# Designing an antibody Fv against a PqqD family protein

The target is a PqqD family protein from Xanthomonadales.

Target sequence: MTASATKITLASRVRPSASALIQPTGDEAIVLDITGERYYGLNEVGARLWALLISNPLLEDAHHRLLDEYTVTASDLERDLITIVDHLAEAGLVSVD

Starting Fv, numbered sequentially along each chain: VH: EVQLVESGGGLVQPGGSLRLSCAASGYTISRYSTHWVRQAPGKGLEWVARVYGDDGIISYNQKFKGRFTLSVDNSKNTAYLQMNSLRAEDTAVYYCARGSLPWWGQGTLVTVSS VL: DIQMTQSPSSLSASVGDRVTITCRSSQSVLQIGSLKLLHWYQQKPGKAPKLLIYTASKLQSGVPSRFSGSGSGTDFTLTISSLQPEDFATYFCSQSGPYYSTFGQGTKVEIK

Backbone model:
């Protein structure tokens, strides 16, 4: 069963995969997917989001925290985070429920 | 049951072109990376490039910039190495390999000679 | 680019000898979590390379326990505890990363 067409919202819970290992590189990061044997680059926002999701999987909480850290509108950040999570889920690096 | 088979090697004149194929079986090439590694006669291993099968993103050894291009045809479960402007020093056995390089093909010989 | 330099370039040893091959990188090998992305390959004449050790110390499936790997940072070692006739080969270290991989120049092990 492929993942359903689950809509990602700020109410979603997003959990990094156990097979995804992260190494910070300055403000960015490298993620190694040991199952697929592939490297992924995370930009500054993605790396910060990943760190927040490790301790608290609720996307809404990460969104609130990132608003304190960046000078952006809440709606622009929400769109960016949903886009990042979509890409991570498509790559199998996170699970969404 | 993972198997990779290279083909397309042969004799070519300097300045010529060749396209090497890496036919994969036992897995779906779009799910993994494919590497090319070469070895000149009597020499060591030299990493050439890597392509990710899902999105086609490529990393090249800088030495080959502009002359070699990788691609993947997921419908044929095959990766390709297009080599242009070939030189005598490109004479080597070319291997394809998957992922962290535990699965290697048998290699295909490219000879560049006038 | 990370350069990998192996020592020695060649050696001769007898069956039963302990053989040690070193690999030094020009800068720290990438480590993600506990995984040090340094690998060892064996190659026999006319054959493709065969993975022996991945992530510095983990034996690939089917590799005899006489092979071991260790190291961190820039200095890594492959050890064959008791050389066998089938270990007569050339050995390569390799580092991997998100942008490129590099191989050492190789170490030829000859049985004398």

All structures, and all gains, losses and ties described here, are computed rather than measured.

## Round 1: light-chain I32V and S96T

Light-chain I32 (CDR-L1) rests against target L21, I22, Q23, L32 and Y39, while light-chain S96 (CDR-L3) hydrogen-bonds to target Y39. What do valine and threonine do here?

Result: Predicted binding is about the same, so the starting design remains the current lead. Threonine keeps the hydrogen bond. The shorter valine loses target Y39, perhaps offset by a new bond from the light-chain G33 backbone to target Q23.

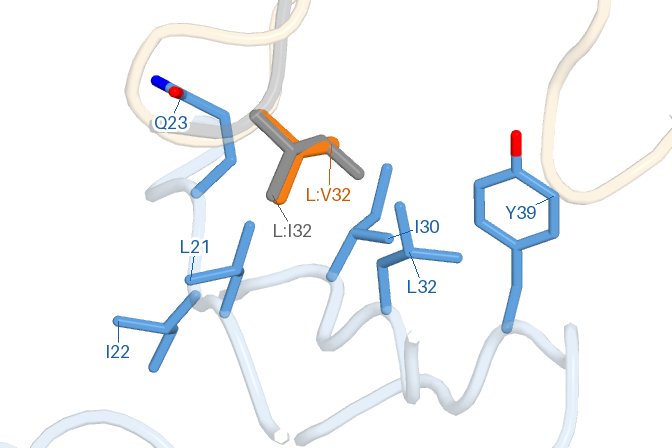
Light-chain I32V, with the old side chain gray, the new one orange, and target L21, I22, Q23, I30, L32 and Y39 blue. Throughout, dashed lines are the polar contacts of just the one model drawn; the text follows the consensus of the predictions, so the two can differ.

## Round 2: heavy-chain S100D and light-chain Q31R

The backbone of heavy-chain S100 (CDR-H3) hydrogen-bonds to target E37, and light-chain Q31 (CDR-L1) grazes target Q23. What happens when both become charged?

Result: The pair is predicted to weaken binding and is dropped. No reliable pose emerges. Aspartate may repel target E37, though the arginine could also contribute.

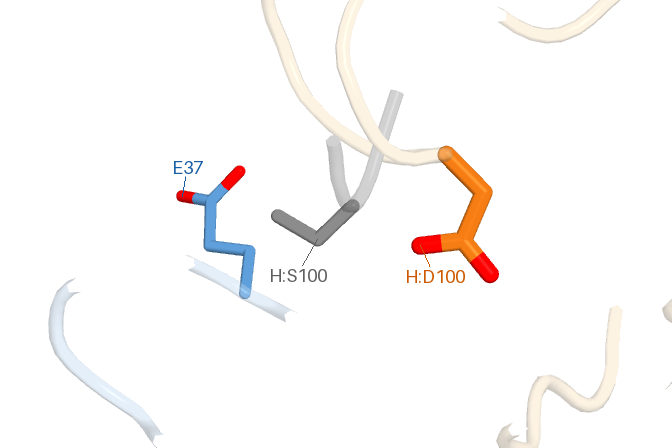
Heavy-chain S100D, overlaid on the earlier pose, with target E37.

## Round 3: heavy-chain S100A and light-chain S96T

These serines hydrogen-bond to target E37 and Y39, respectively. How do alanine and threonine compare?

Result: The modelled interaction is essentially unchanged, and the current lead stays. Threonine again bonds to target Y39, while alanine only brushes target E37, suggesting that serine contributes little at heavy-chain position 100.

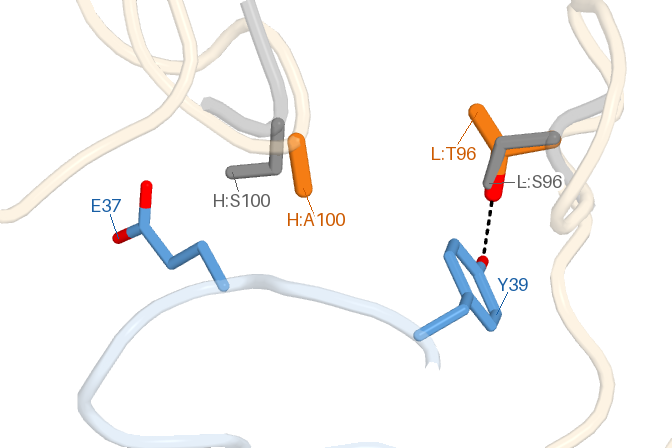
Heavy-chain S100A and light-chain S96T with target E37 and Y39.

## Round 4: heavy-chain S33T

Heavy-chain S33 (CDR-H1) lightly touches target E37. What does threonine's extra methyl group do?

Result: It is predicted to destabilize the complex and is not kept. The Fv cannot be placed confidently, possibly because this spot has too little room for a branched side chain.

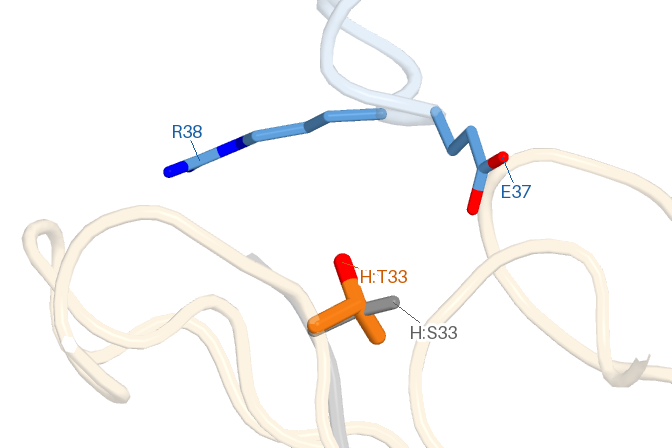
Heavy-chain S33T, overlaid on the earlier pose, with target E37 and R38.

## Round 5: heavy-chain Y32D and S100M

Heavy-chain Y32 (CDR-H1) lies against target G36, and heavy-chain S100 bonds through its backbone to target E37. What follows from aspartate and methionine?

Result: The pair is predicted to strengthen binding and becomes the current lead. Methionine keeps the backbone bond and also packs against target E37, while aspartate skims target T35 and G36. The light-chain G33 backbone gains a bond to target Q23. The added packing may explain the gain, but neither mutation is tested alone.

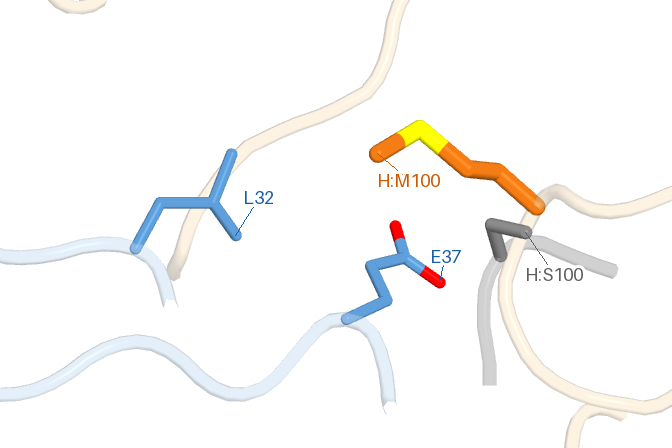
Heavy-chain S100M with target L32 and E37.

## Round 6: heavy-chain D32Y and Y52F

Heavy-chain D32 skims target T35 and G36, and heavy-chain Y52 (CDR-H2) leans on target R38. What if the first reverts to tyrosine and the second loses its hydroxyl?

Result: The modelled interaction gets much weaker, and the current lead stands. No dependable pose is found. Since the starting design accommodates heavy-chain Y32, suspicion falls on the missing hydroxyl, without proof.

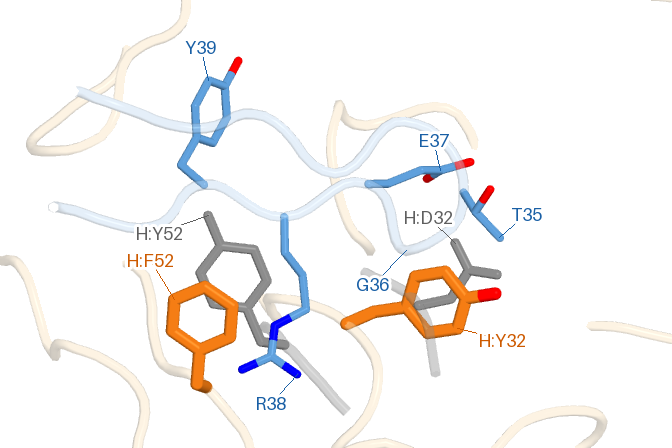
Heavy-chain Y52F and D32Y with target T35, G36, E37, R38 and Y39.

## Round 7: heavy-chain D54N and light-chain P98V

Heavy-chain D54 (CDR-H2) forms a salt bridge with target R38, and light-chain P98 (CDR-L3) sits against target Y39. How do asparagine and valine fare?

Result: They are predicted to destabilize the complex greatly and are discarded. The binding geometry is uncertain. Neutral asparagine cannot form a salt bridge, and replacing proline may loosen the loop, so either could be responsible.

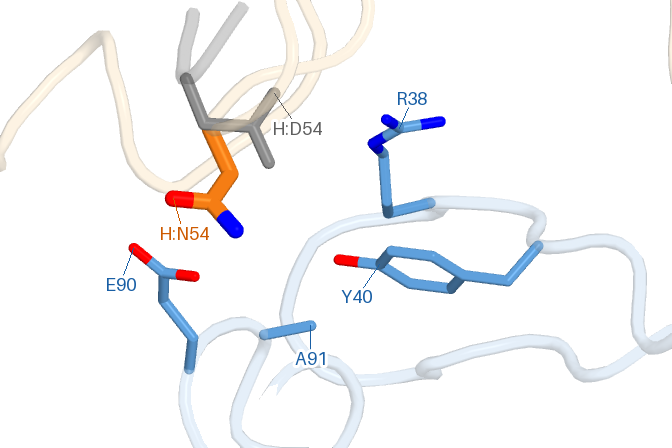
Heavy-chain D54N, overlaid on the earlier pose, with target R38, Y40, E90 and A91.

## Round 8: heavy-chain R31Y and light-chain S96E

Heavy-chain R31 (CDR-H1) just reaches target G36, and light-chain S96 now only grazes target E37 and Y39. What do tyrosine and glutamate bring?

Result: Predicted binding weakens sharply, so neither is kept. Without a trustworthy pose the cause is unclear, but glutamate would put a negative charge near the acidic target E37.

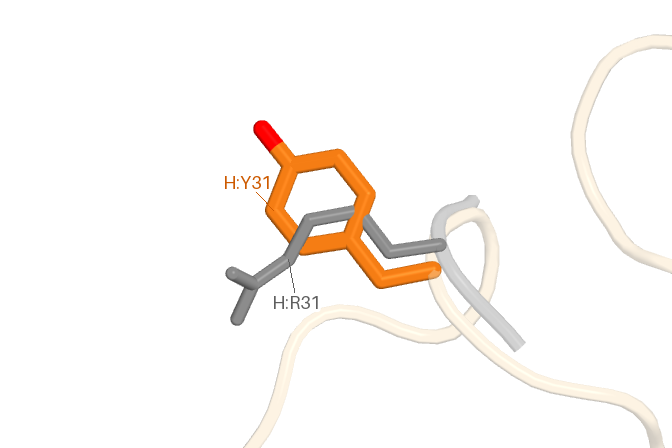
Heavy-chain R31Y, overlaid on the earlier pose, with no target residue close enough to draw.

## Round 9: light-chain Y100G

Light-chain Y100 (CDR-L3) has no lasting contact with the target. What does removing its side chain do?

Result: The mutation is predicted to stabilize the complex and joins the current lead. Glycine makes no lasting contact either, so contacts do not explain the gain. It may let the loop settle more comfortably.

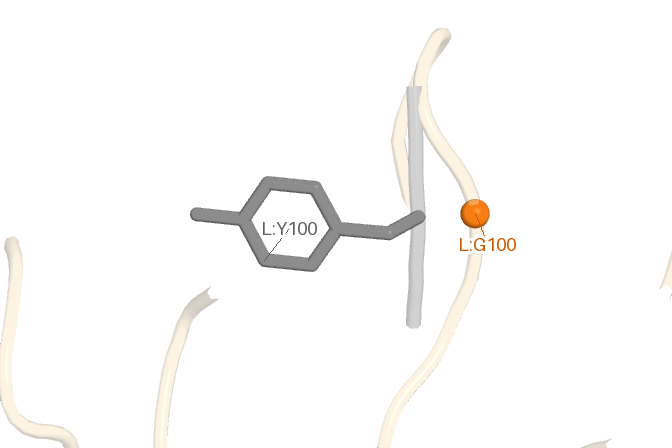
Light-chain Y100G, with no target residue close enough to draw.

## Round 10: heavy-chain D32S and light-chain S96F

Heavy-chain D32 now packs against target G36, while light-chain S96 brushes target E37 and Y39. What happens with serine and phenylalanine?

Result: The modelled interaction gets far weaker, and both are dropped. Each new residue makes only glancing contact. Heavy-chain S33 gains a hydrogen bond to target E37 but loses those to the backbone of target G36 and E37. The bulky ring or the reduced packing may shift the fit against this target loop.

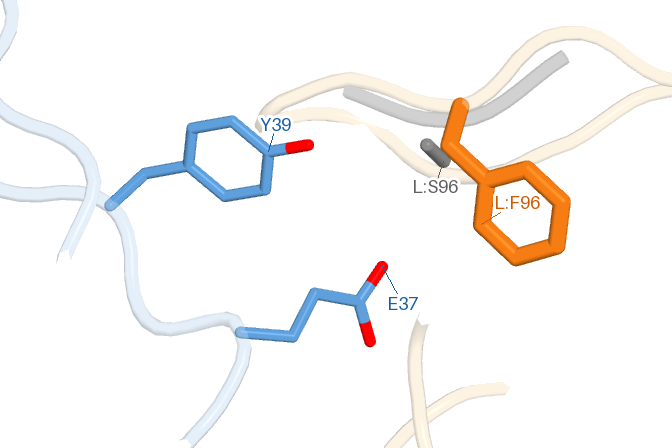
Light-chain S96F with target E37 and Y39.

## Round 11: heavy-chain P102M and light-chain S101Y

Neither heavy-chain P102 (CDR-H3) nor light-chain S101 (CDR-L3) touches the target consistently. What do the larger methionine and tyrosine change?

Result: Together they are predicted to strengthen binding, and both enter the current lead. Tyrosine packs against target E37 and hydrogen-bonds to it, while methionine makes no steady contact. Heavy-chain Y52 regains a bond to the target Y39 backbone, and heavy-chain S33 loses one to the target E37 backbone. Tyrosine's reach is a plausible cause, though methionine could help indirectly.

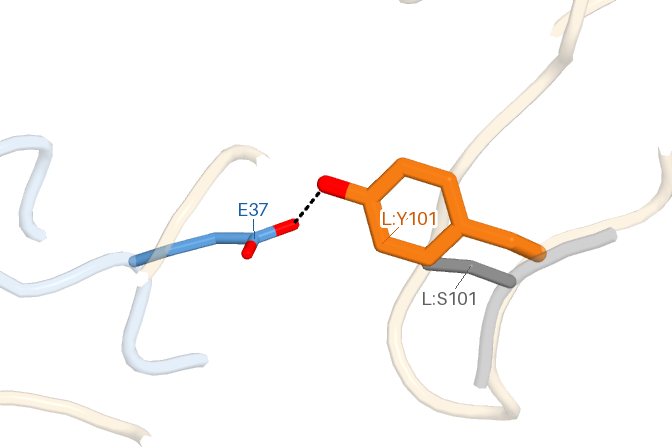
Light-chain S101Y with target E37.

## Round 12: heavy-chain D55L and light-chain L35W

Heavy-chain D55 (CDR-H2) forms a salt bridge with target R38, and light-chain L35 (CDR-L1) rests on target L21. How do leucine and tryptophan compare?

Result: They are predicted to weaken binding severely, leaving the current lead in place. The model settles on no clear pose. Leucine gives up the charge pairing, and tryptophan may be too large for its site.

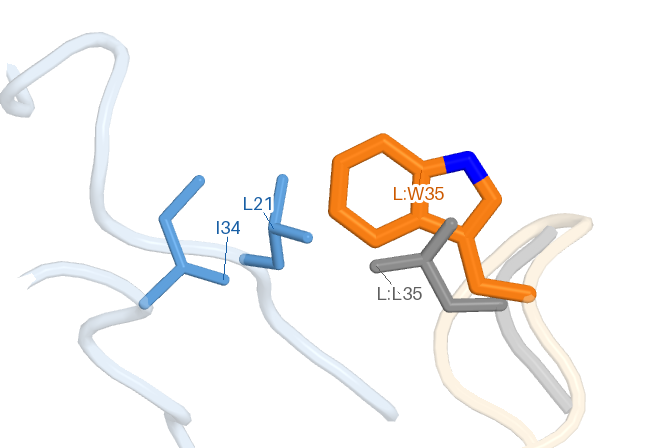
Light-chain L35W, overlaid on the earlier pose, with target L21 and I34.

## Round 13: heavy-chain S33T and light-chain I32V

Heavy-chain S33 now bonds to the target G36 backbone through both its backbone and its hydroxyl. Light-chain I32 covers target L21, I22, Q23, L32 and Y39. What do threonine and valine do together?

Result: The modelled interaction gets weaker, and the pair is set aside. Threonine loses the backbone-to-backbone bond, and valine loses target Y39. Light-chain S96 gains a bond to target E37, but heavy-chain D32 stops packing on target G36, and heavy-chain H35 and Y52 lose bonds to target E37 and Y39, respectively. Rounds 1 and 4 suggest threonine is the likelier cause.

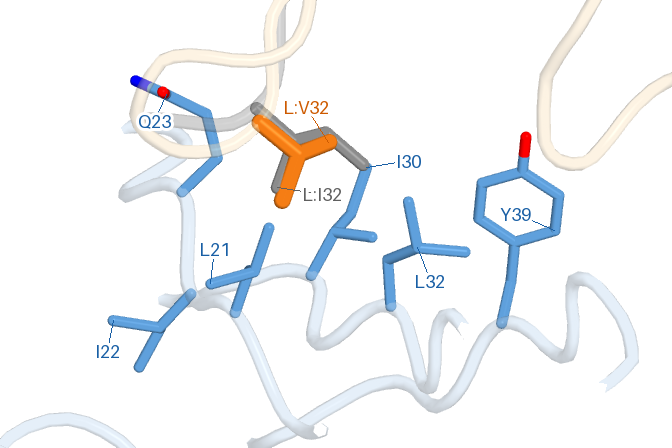
Light-chain I32V with target L21, I22, Q23, I30, L32 and Y39.

## Round 14: heavy-chain G53S and light-chain G100S

Heavy-chain G53 (CDR-H2) and light-chain G100 make no persistent target contact. What if both become serine?

Result: The change is predicted to destabilize the complex greatly and is not adopted. Neither serine engages the target steadily. Heavy-chain M100 gains packing on target L32 and Y39, and light-chain S96 bonds to target Y39, but heavy-chain D32 and S33 lose their hold on target G36. One or both glycines may permit loop shapes that serine disfavors.

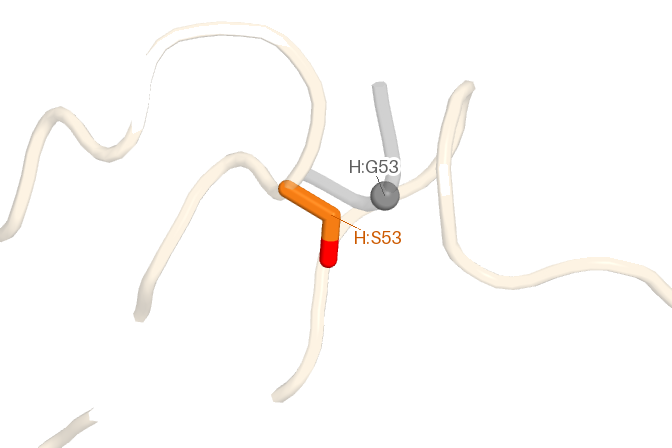
Heavy-chain G53S, with no target residue close enough to draw.

## Round 15: heavy-chain S33T and light-chain K58R

Heavy-chain S33 bonds to the target G36 backbone, while light-chain K58 (CDR-L2) has no regular target contact. How do threonine and arginine fare?

Result: Predicted binding weakens, so the current lead stays. Arginine finds no steady partner on the target, and threonine again loses the backbone-to-backbone bond. Heavy-chain D32 loses its packing on target G36, and heavy-chain M100 its bond to target E37. This again fits crowding by threonine.

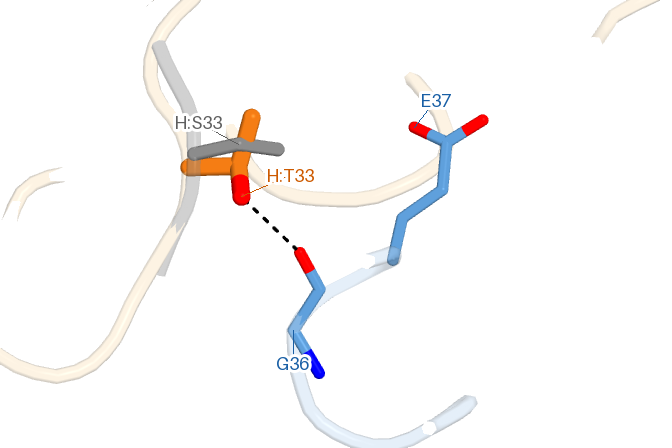
Heavy-chain S33T with target G36 and E37.

## Round 16: light-chain L30I and L35Y

In CDR-L1, light-chain L30 grazes target Y39 and light-chain L35 rests on target L21. What follows from isoleucine and tyrosine?

Result: The pair is predicted to weaken binding and is dropped. Tyrosine still packs against target L21, but the new isoleucine and light-chain I32 both lose touch with target Y39. Either mutation may nudge the loop out of position.

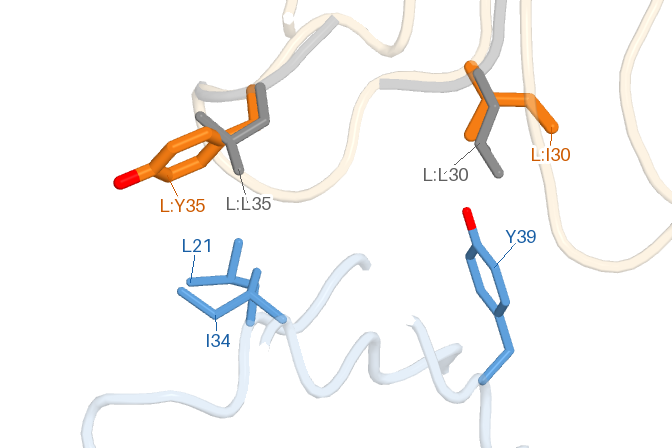
Light-chain L35Y and L30I with target L21, I34 and Y39.

## Round 17: heavy-chain M100I and light-chain I32T

Heavy-chain M100 packs against target E37 and bonds to it through its backbone. Light-chain I32 covers the patch around target L21, L32 and Y39. What do isoleucine and threonine do?

Result: The modelled interaction gets much weaker, and neither is retained. No convincing pose appears. Threonine brings a hydroxyl to a largely hydrophobic patch, and branched isoleucine may fit less well than flexible methionine.

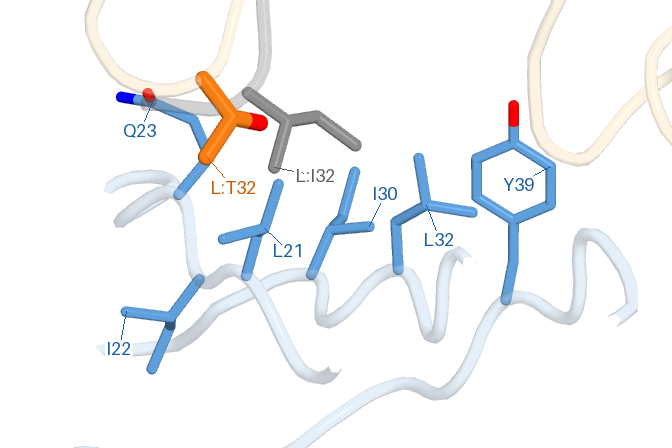
Light-chain I32T, overlaid on the earlier pose, with target L21, I22, Q23, I30, L32 and Y39.

## Round 18: heavy-chain D54T and light-chain I32T

Heavy-chain D54 pairs with the charge of target R38, and light-chain I32 covers the same patch as before. What if both become threonine?

Result: They are predicted to destabilize the complex severely, and the current lead stands. The Fv again has no reliable placement. Losing a salt bridge and hydrophobic packing could explain this, though their shares cannot be separated.

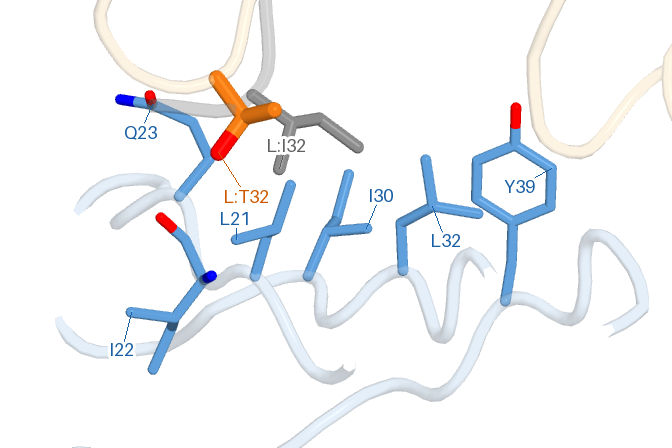
Light-chain I32T, overlaid on the earlier pose, beside target L21, I22, Q23, I30, L32 and Y39.

## The final design

The best design comes from round 11 and carries heavy-chain Y32D, S100M and P102M with light-chain Y100G and S101Y. It is predicted to bind far more strongly than the start, with moderate confidence in the modelled interface.

Final sequence: VH: EVQLVESGGGLVQPGGSLRLSCAASGYTISRDSTHWVRQAPGKGLEWVARVYGDDGIISYNQKFKGRFTLSVDNSKNTAYLQMNSLRAEDTAVYYCARGMLMWWGQGTLVTVSS VL: DIQMTQSPSSLSASVGDRVTITCRSSQSVLQIGSLKLLHWYQQKPGKAPKLLIYTASKLQSGVPSRFSGSGSGTDFTLTISSLQPEDFATYFCSQSGPYGYTFGQGTKVEIK

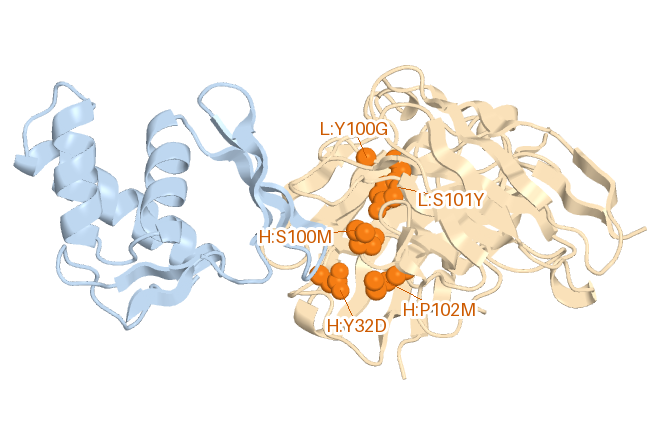
The final complex, with the target pale blue, the binder pale orange, and side chains that differ from the start as orange spheres.

## What this target wants from a binder

The predictions favor a close fit around target G36 through Y39. A small serine at heavy-chain position 33 bonds to the target G36 backbone, with heavy-chain D32 packing alongside. Target E37 is met by heavy-chain H35, the long, flexible heavy-chain M100 and the hydrogen-bonding aromatic light-chain Y101. Target R38 appears to prefer acids at heavy-chain positions 54 and 55, beside heavy-chain Y52.

On the strand surface around target L21, L32 and Y39, the predictions favor nonpolar side chains: light-chain I32, L35, L37 and P98. Away from direct contact, glycine is favored at light-chain position 100 and possibly heavy-chain position 53.

The clearest thing to avoid is threonine at heavy-chain position 33. With less certainty, because these mutations come in pairs, the predictions also disfavor acids near target E37, removing the acids or tyrosine hydroxyl around target R38, a polar residue at light-chain position 32, and aromatic bulk at light-chain positions 35 and 96.